Scientist: The target is a nitroreductase family deazaflavin-dependent oxidoreductase from the Terrabacteria group.

Target sequence: MSDATATALAQDRVIDITTIGRRSGEPRRIEIWFHRLDGRYYITGTPVKPRDWYANLVANPAFTFHLKETATADLPAVARPITDPAEREKVFTGLLAPLTEFTSKPGLEQEVWVAKSPLVEVTFA

Starting minibinder: QRMTKREKYENAKRARAELLARAGPEQAGLMARLDLLISLYADQVAQSENDNVEDEVERLEFEAIESSRRAARRALQ

A model of the two together, with the target as the first chain:
């Protein structure tokens, strides 16, 4: 991993991901944000709707993580869905801590995120 | 006048970039909140881009409402 890549992983948030469509087998590229918590990397979304990107990663965890802010790089990556309730609680406590007012709104409480939100840990090959 | 999810997201990204250029360690809490909020828009935009049909239906629905409003205004004149 280059120094520029390591710096971007610490500082950037806006990326693309290219997943494999679970039904089509075709690559699907979208813009998304990633989060860093305690030296680990995560992608998540609101608890309100199913996500194609999540379903694709559950079916095929190998994907491409595209840096595009302070560095440009296409990183081979693996997604690990976090399904264990205790692990989900720990991770969402850290991820949602900055936005207490947001998680006080009906349907967006932390326990709803823990129950329903997509959550993957990202590791790089 | 109703901004699309993509327009809201692009505006939020621009505002964050301007703040980030001036942010020091004392703004870390604000930056963490902005990062989370904007990521929620990105997730919603990514979902919409995977379903162009729903975007087109929403666009047509808006146009139909606007057409009805214009017709009602003409009928009153």
């Amino acid at each position: 991993m280059s120094d520029a890549t390591a710096t971007a992983l610490a500082q950037d948030r806006v990326i693309d991901i290219t997943t494999i469509g679970r039904r089509s087998g075709e690559p699907r590229r979208i813009e998304i944000w990633f989060h860093r918590l305690d030296g680990r990397y995560y992608i998540t979304g609101t608890p309100v709707k199913p996500r194609d990107w999540y379903a694709n990663l559950v079916a095929n965890p190998a994907f491409t993580f595209h840096l595009k802010e302070t560095a440009t790089a296409d990183l081979p990556a693996v997604a690990r869905p976090i399904t264990d309730p205790a692990e989900r609680e720990k991770v969402f406590t850290g991820l949602l801590a900055p936005l207490t007012e947001f998680t006080s709104k009906p349907g967006l409480e932390q326990e709803v995120w823990v129950a329903k939100s997509p959550l993957v840990e990202v590791t790089f090959a | 006048q109703r901004m699309t999810k993509r327009e809201k997201y692009e505006n939020a990204k621009r505002a964050r970039a301007e703040l980030l250029a001036r942010a020091g360690p004392e703004q870390a809490g604000l930056m963490a909140r902005l990062d989370l909020l904007i990521s929620l828009y990105a997730d919603q935009v990514a979902q919409s881009e995977n379903d162009n049909v729903e975007d087109e239906v929403e666009r047509l629905e808006f146009e139909a409402i606007e057409s009805s409003r214009r017709a009602a205004r003409r009928a009153l004149q």

Colleague: The structures and binding effects, however plausible, are computed rather than measured.

Scientist: The first trial makes Y9L, P25S and Q47E in the binder. What happens?

Colleague: Tyr9 hydrogen-bonds to the target's Glu31 and Trp33, Gln47 to its Pro50 backbone, and Pro25 has no steady partner. Predicted binding is weaker. No reliable pose emerges, so contacts cannot explain why.

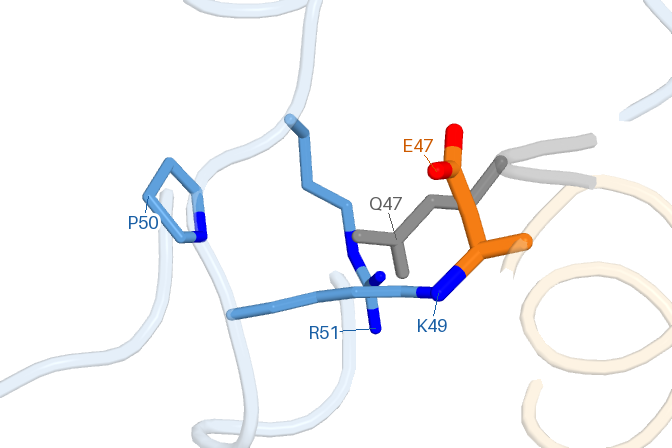
Q47E near target Lys49, Pro50 and Arg51, with the old side chain gray, the new orange and the target blue. Each close-up shows one of several predicted models, with close polar atoms joined by dashes; the text goes by what most predictions agree on, which may be fewer bonds.

Scientist: And Y9L and Q47E with S39G?

Colleague: Ser39, on the binder's second helix, rests against target Trp33. Computed binding goes down. The binder's placement is uncertain, and no single replacement can be blamed.

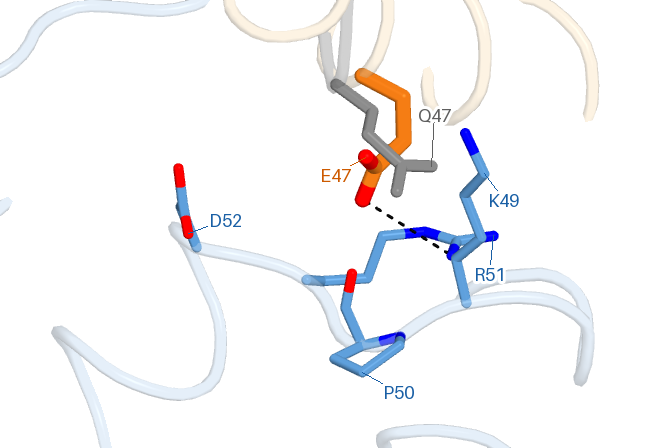
Q47E beside target Pro50, Arg51 and Asp52.

Scientist: What about R33F with Q47D?

Colleague: Arg33 lies against target Pro98 and Leu99, and Gln47 against target Arg51. Predicted affinity decreases, with no dependable picture of the new side chains.

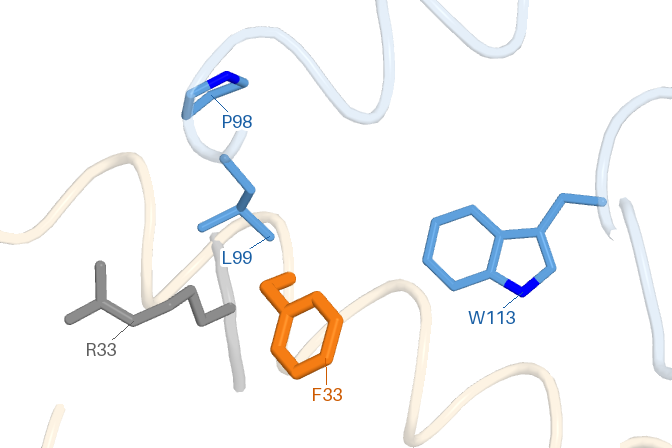
R33F near target Pro98, Leu99 and Trp113.

Scientist: Suppose we combine R33I, L36F and S39A.

Colleague: Leu36 meets the target's hydrophobic Leu96 and Leu99, while Arg33 and Ser39 make the contacts just described. Predicted affinity is lower. Phenylalanine might crowd that patch, but the pose is too uncertain to tell.

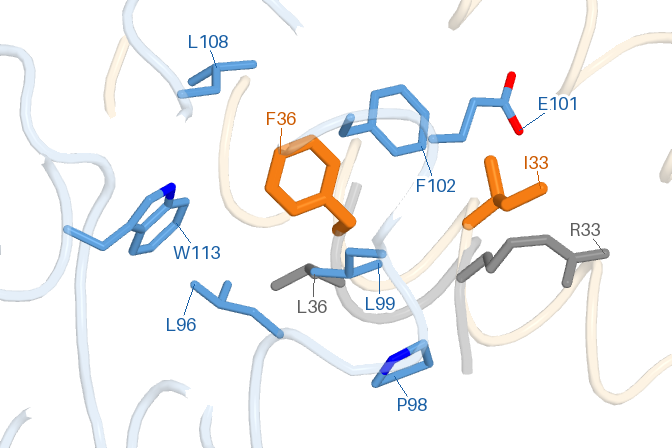
L36F and R33I near target Leu96, Pro98 and Leu99.

Scientist: How do Y9N and L36I fare?

Colleague: They alter the contacts with target Glu31 and Trp33 and with those two leucines. Computed binding goes down, without a trustworthy pose. Asparagine may be too short to stand in for tyrosine.

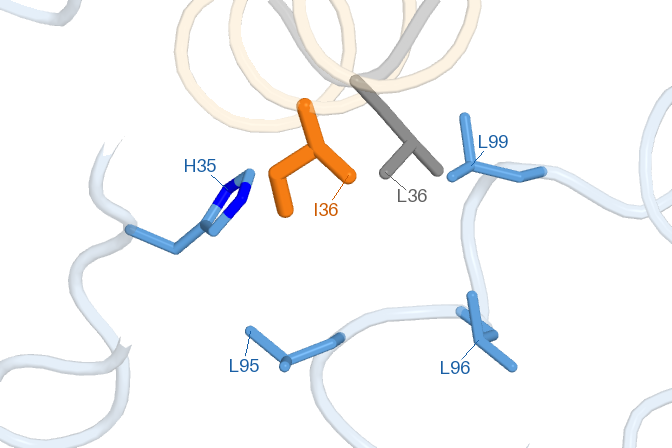
L36I near target Leu95, Leu96 and Leu99.

Scientist: What do K5E, E10L and D35F do?

Colleague: Lys5 has no steady contact, Glu10 sits near the target's like-charged Glu31, and Asp35 forms a salt bridge with its Arg13. Predicted binding is weaker. The pose is unresolved, though losing the bridge could outweigh any relief from repulsion.

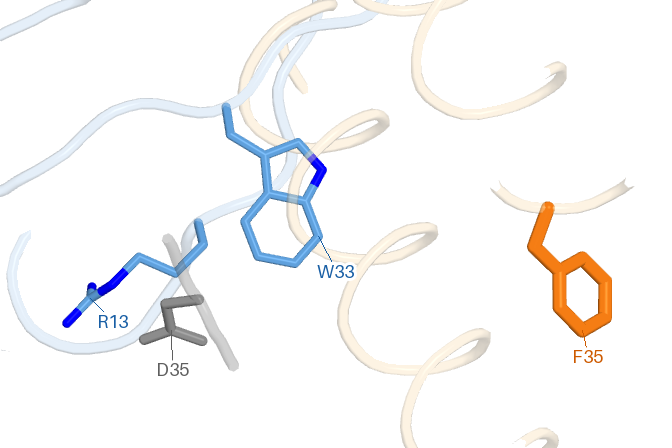
D35F, laid onto the template's pose, near target Arg13 and Trp33.

Scientist: And S39G, Q47E and E61L together?

Colleague: Ser39 touches target Trp33, Gln47 engages target Pro50 and Arg51, and Glu61, on the third helix, lacks a steady partner. Predicted affinity increases greatly, and this becomes the template, the design that takes further replacements. Glu47 hydrogen-bonds to the backbone of target Asp52 and Trp53, despite Asp52's negative charge. Gly39 only grazes target Trp33 and His35, and Leu61 makes no steady contact. A carboxylate suits backbone amides, which may help, but no replacement is isolated.

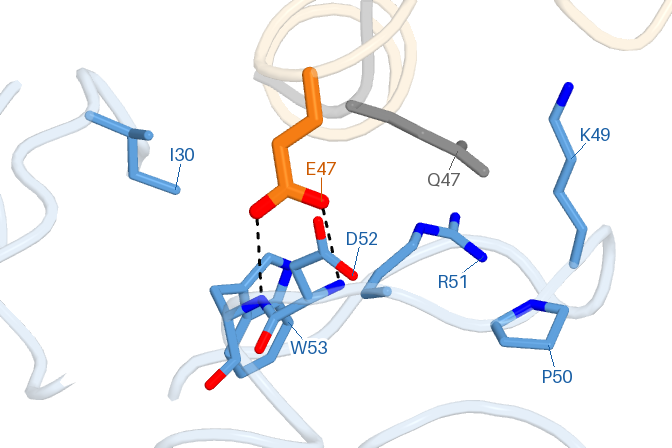
Q47E with target Arg51, Asp52 and Trp53.

Scientist: On that template, what about Y9L, A32E and Q44R?

Colleague: Tyr9 bonds to the target's Glu31 and Trp33, Ala32 touches its Pro98, and Gln44 hydrogen-bonds to its Thr46. Computed binding goes down sharply. Glu32 keeps its contact, but Leu9 has none and Arg44 merely brushes Thr46. Lost hydrogen bonds are a likely cause.

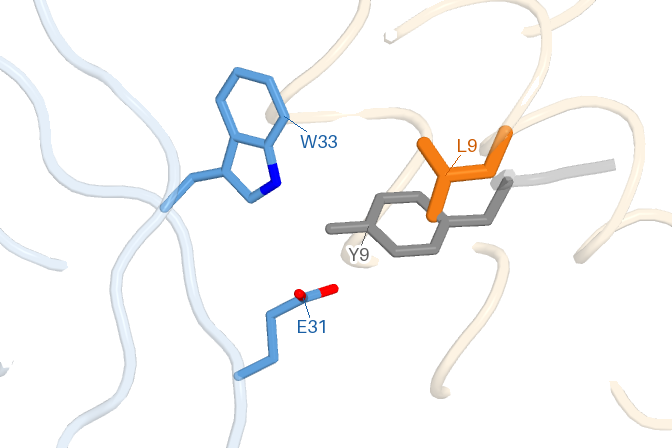
Y9L beside target Glu31 and Trp33.

Scientist: What comes of K13Y with L40W?

Colleague: Lys13 forms a salt bridge with the target's Glu31 and lies on its Trp33, while Leu40 fits against its Gly45, Thr46 and Trp113. Predicted binding is far weaker. No clear pose results, so lost charge pairing and crowding by tryptophan are only guesses.

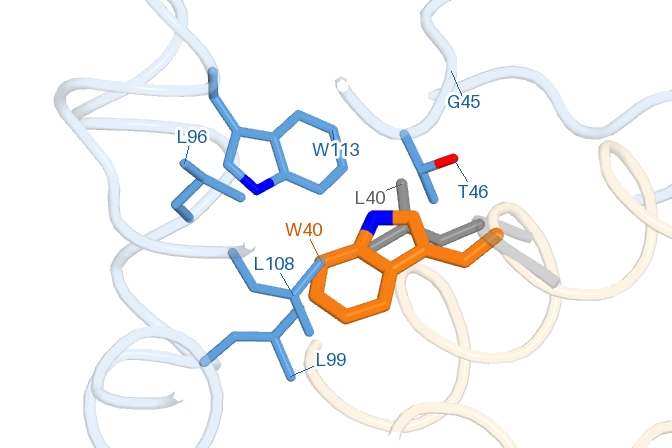
L40W near target Gly45, Thr46 and Trp113.

Scientist: How about Y9L, E47Q and E54D?

Colleague: Tyr9 and Glu47 both supply hydrogen bonds, while Glu54, in a binder loop, has no steady partner. Predicted affinity is much lower. Leu9 loses contact, Gln47 rests on target Arg51 without the backbone bonds, and Asp54 skims target Leu108. Giving up two polar anchors probably explains it.

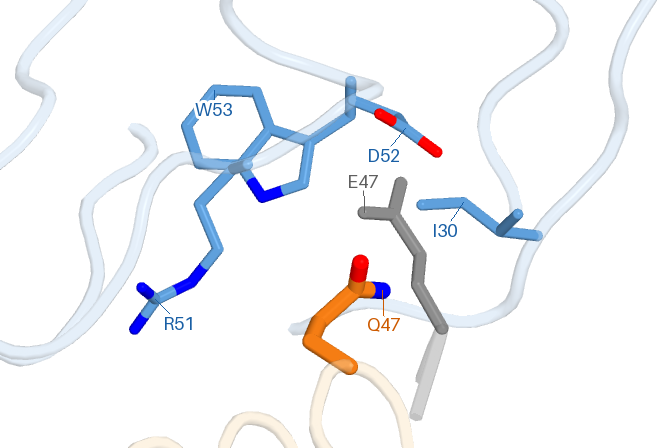
E47Q near target Arg51, Asp52 and Trp53.

Scientist: And E47Q with L60M?

Colleague: Glu47 holds the target's backbone, and Leu60 touches its Phe102 and Leu108. Computed binding goes down. Gln47 again trades those bonds for contact with Arg51, and Met60 keeps only Phe102. Either loss could matter.

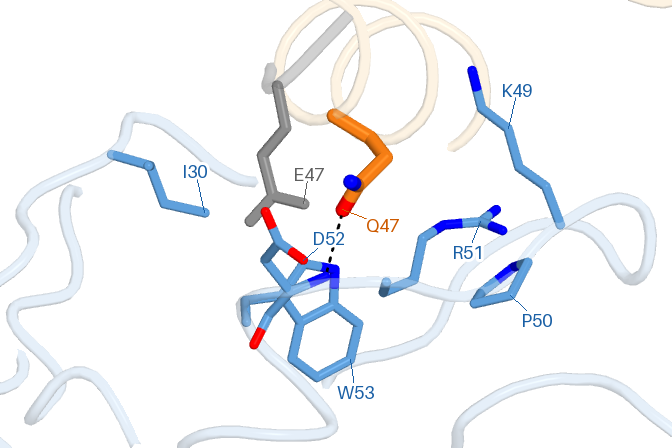
E47Q with target Pro50, Arg51, Asp52 and Trp53.

Scientist: What happens with K13M and I38V?

Colleague: Both original residues lie against target Trp33, and Lys13 also pairs with target Glu31. There is a large decrease in predicted affinity. Met13 and Val38 still reach Trp33, but the Glu31 salt bridge disappears, as does one between binder Arg16 and target Glu69. This suggests that nonpolar contact cannot substitute for charge here, though the smaller valine may contribute.

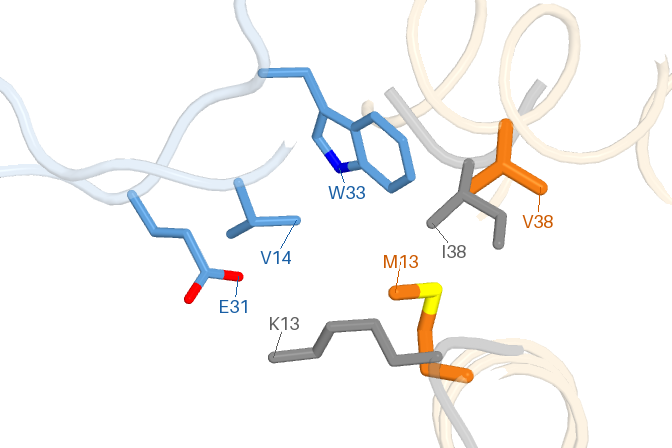
K13M and I38V near target Glu31 and Trp33.

Scientist: Take Y9K, L40Q and E47W. What follows?

Colleague: Tyr9 and Glu47 make their hydrogen bonds, and Leu40 sits against target Gly45, Thr46 and Trp113. Predicted binding is much weaker. The binder adopts a different pose, with Lys9 and Gln40 disengaged and Trp47 against target Val48 and Leu108. Removing these anchors together probably undoes the original fit.

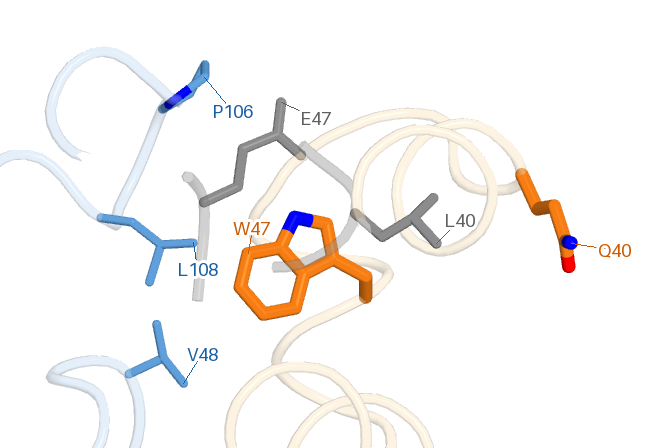
E47W and L40Q near target Val48 and Leu108, with the old binder laid onto the new pose.

Scientist: And G39I, N52Y and E56Y?

Colleague: Gly39 grazes the target's Trp33 and His35, Asn52 has no steady contact, and Glu56 pairs with its Lys105 and touches its Leu108. Computed binding goes down steeply. Ile39 meets Trp33 and both tyrosines reach target Phe102 and Lys105, but the pose shifts and the salt bridge gives way to a hydrogen bond. Added bulk may displace the binder.

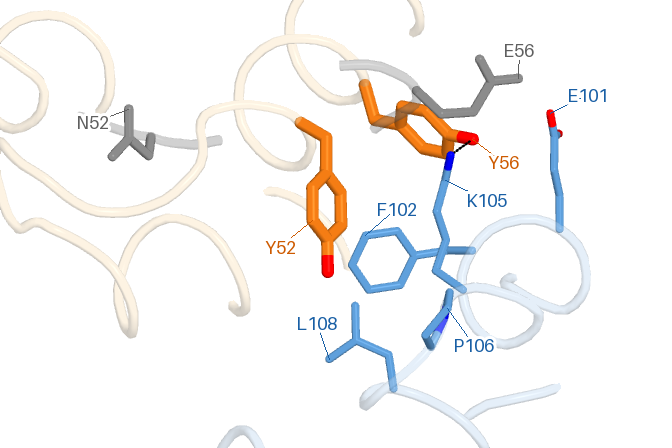
E56Y and N52Y near target Phe102, Lys105 and Leu108, with the old binder laid onto the new pose.

Scientist: What about E47Y with R59D?

Colleague: Glu47 bonds to the target's backbone beside its acidic Asp52, and Arg59 lies near its positive Lys105. Predicted affinity is higher, making this the template. Tyr47 lies against target Lys49 and Arg51, Asp59 has no steady contact, and binder Val57 gains target Thr46, Val48 and Leu108, although some contacts elsewhere lapse. New packing and less charge repulsion may outweigh the lost backbone bonds, but the two replacements cannot be separated.

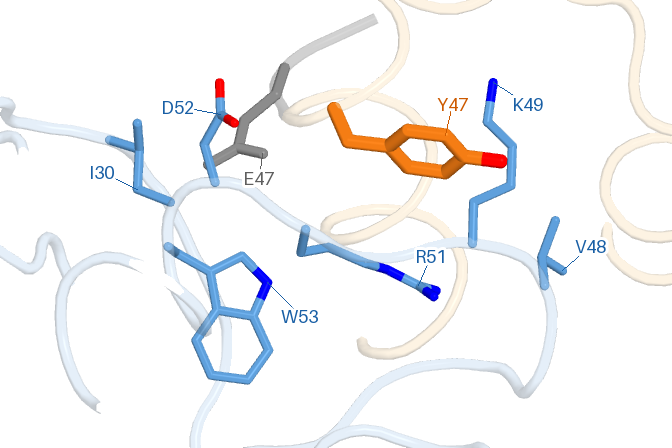
E47Y with target Lys49, Arg51 and Asp52.

Scientist: From there, how do L40F, V57E and L60A fare?

Colleague: Leu40 touches the target's Gly45, Thr46 and Trp113, Val57 has those new contacts, and Leu60 now meets its Lys105. Predicted affinity decreases. Phe40 additionally reaches target Thr44, Leu96 and Leu99, but Glu57 loses Thr46 and Ala60 hardly reaches the target. Poorer nonpolar packing by the third helix may be responsible.

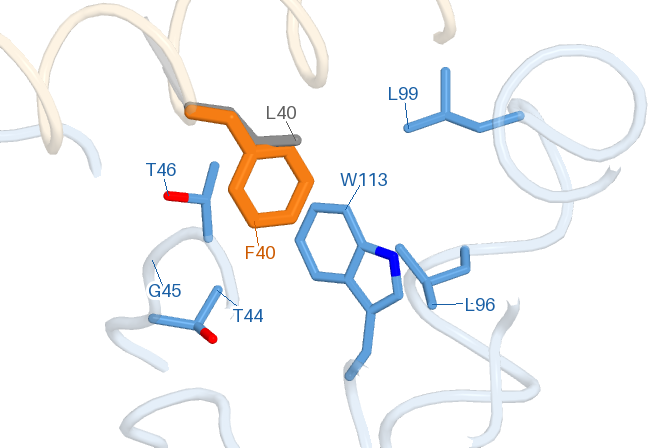
L40F among target Thr44, Leu96, Leu99 and Trp113.

Scientist: And Y9L, I38V and L40I?

Colleague: Tyr9 bonds to the target's Glu31 and Trp33, Ile38 touches that tryptophan, and Leu40 sits as before. Predicted binding is far weaker. Leu9 disengages, Val38 keeps its contact, and Ile40 loses target Gly45. Binder Asp43 also switches its hydrogen bonding from target Trp53 to Thr46. Losing the tyrosine plausibly contributes, as may isoleucine's different branching.

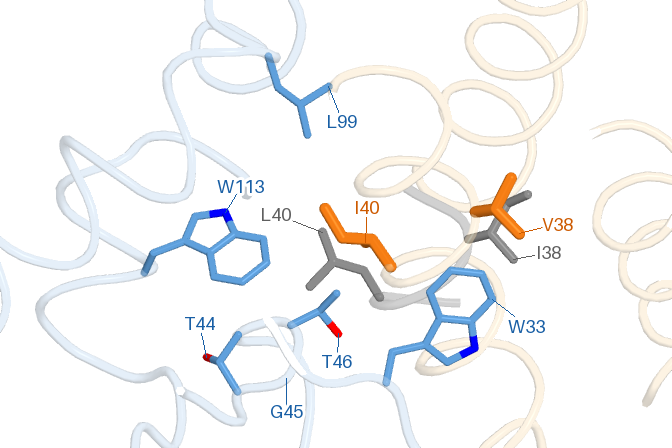
L40I and I38V near target Trp33, Gly45, Thr46 and Trp113.

Scientist: Which design ranks best overall?

Colleague: The one carrying S39G, Q47Y, R59D and E61L relative to the start. Its predicted binding is far stronger, and its interface is modelled with confidence.

Its sequence: QRMTKREKYENAKRARAELLARAGPEQAGLMARLDLLIGLYADQVAYSENDNVEDEVEDLLFEAIESSRRAARRALQ

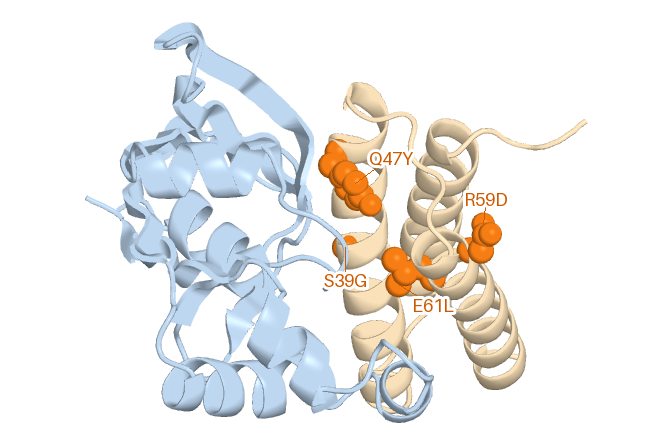
The final complex, with the target pale blue, the binder pale orange and side chains that differ from the start as orange spheres.

Scientist: So what does this target want from a binder?

Colleague: The predictions favor binder Tyr9 and Lys13 for hydrogen bonding and charge pairing at target Glu31, with Ile38 and Ala42 against target Trp33. They favor acidic Asp35 and Asp43 opposite the target's Arg13 and Arg51, and leucines at binder positions 36, 37 and 40 on its hydrophobic surface around Leu99 and Trp113. The best design also has tiny Gly39, Tyr47 along target Lys49 and Arg51, no positive charge at 59, and nonpolar residues at 57, 60 and 61. Glutamate at 47 is workable in some combinations.

The predictions argue against replacing Tyr9 or Leu40, removing the charge at 13 or 35, or adding bulk at 39. Every trial combines replacements, so these preferences for single positions remain inferences.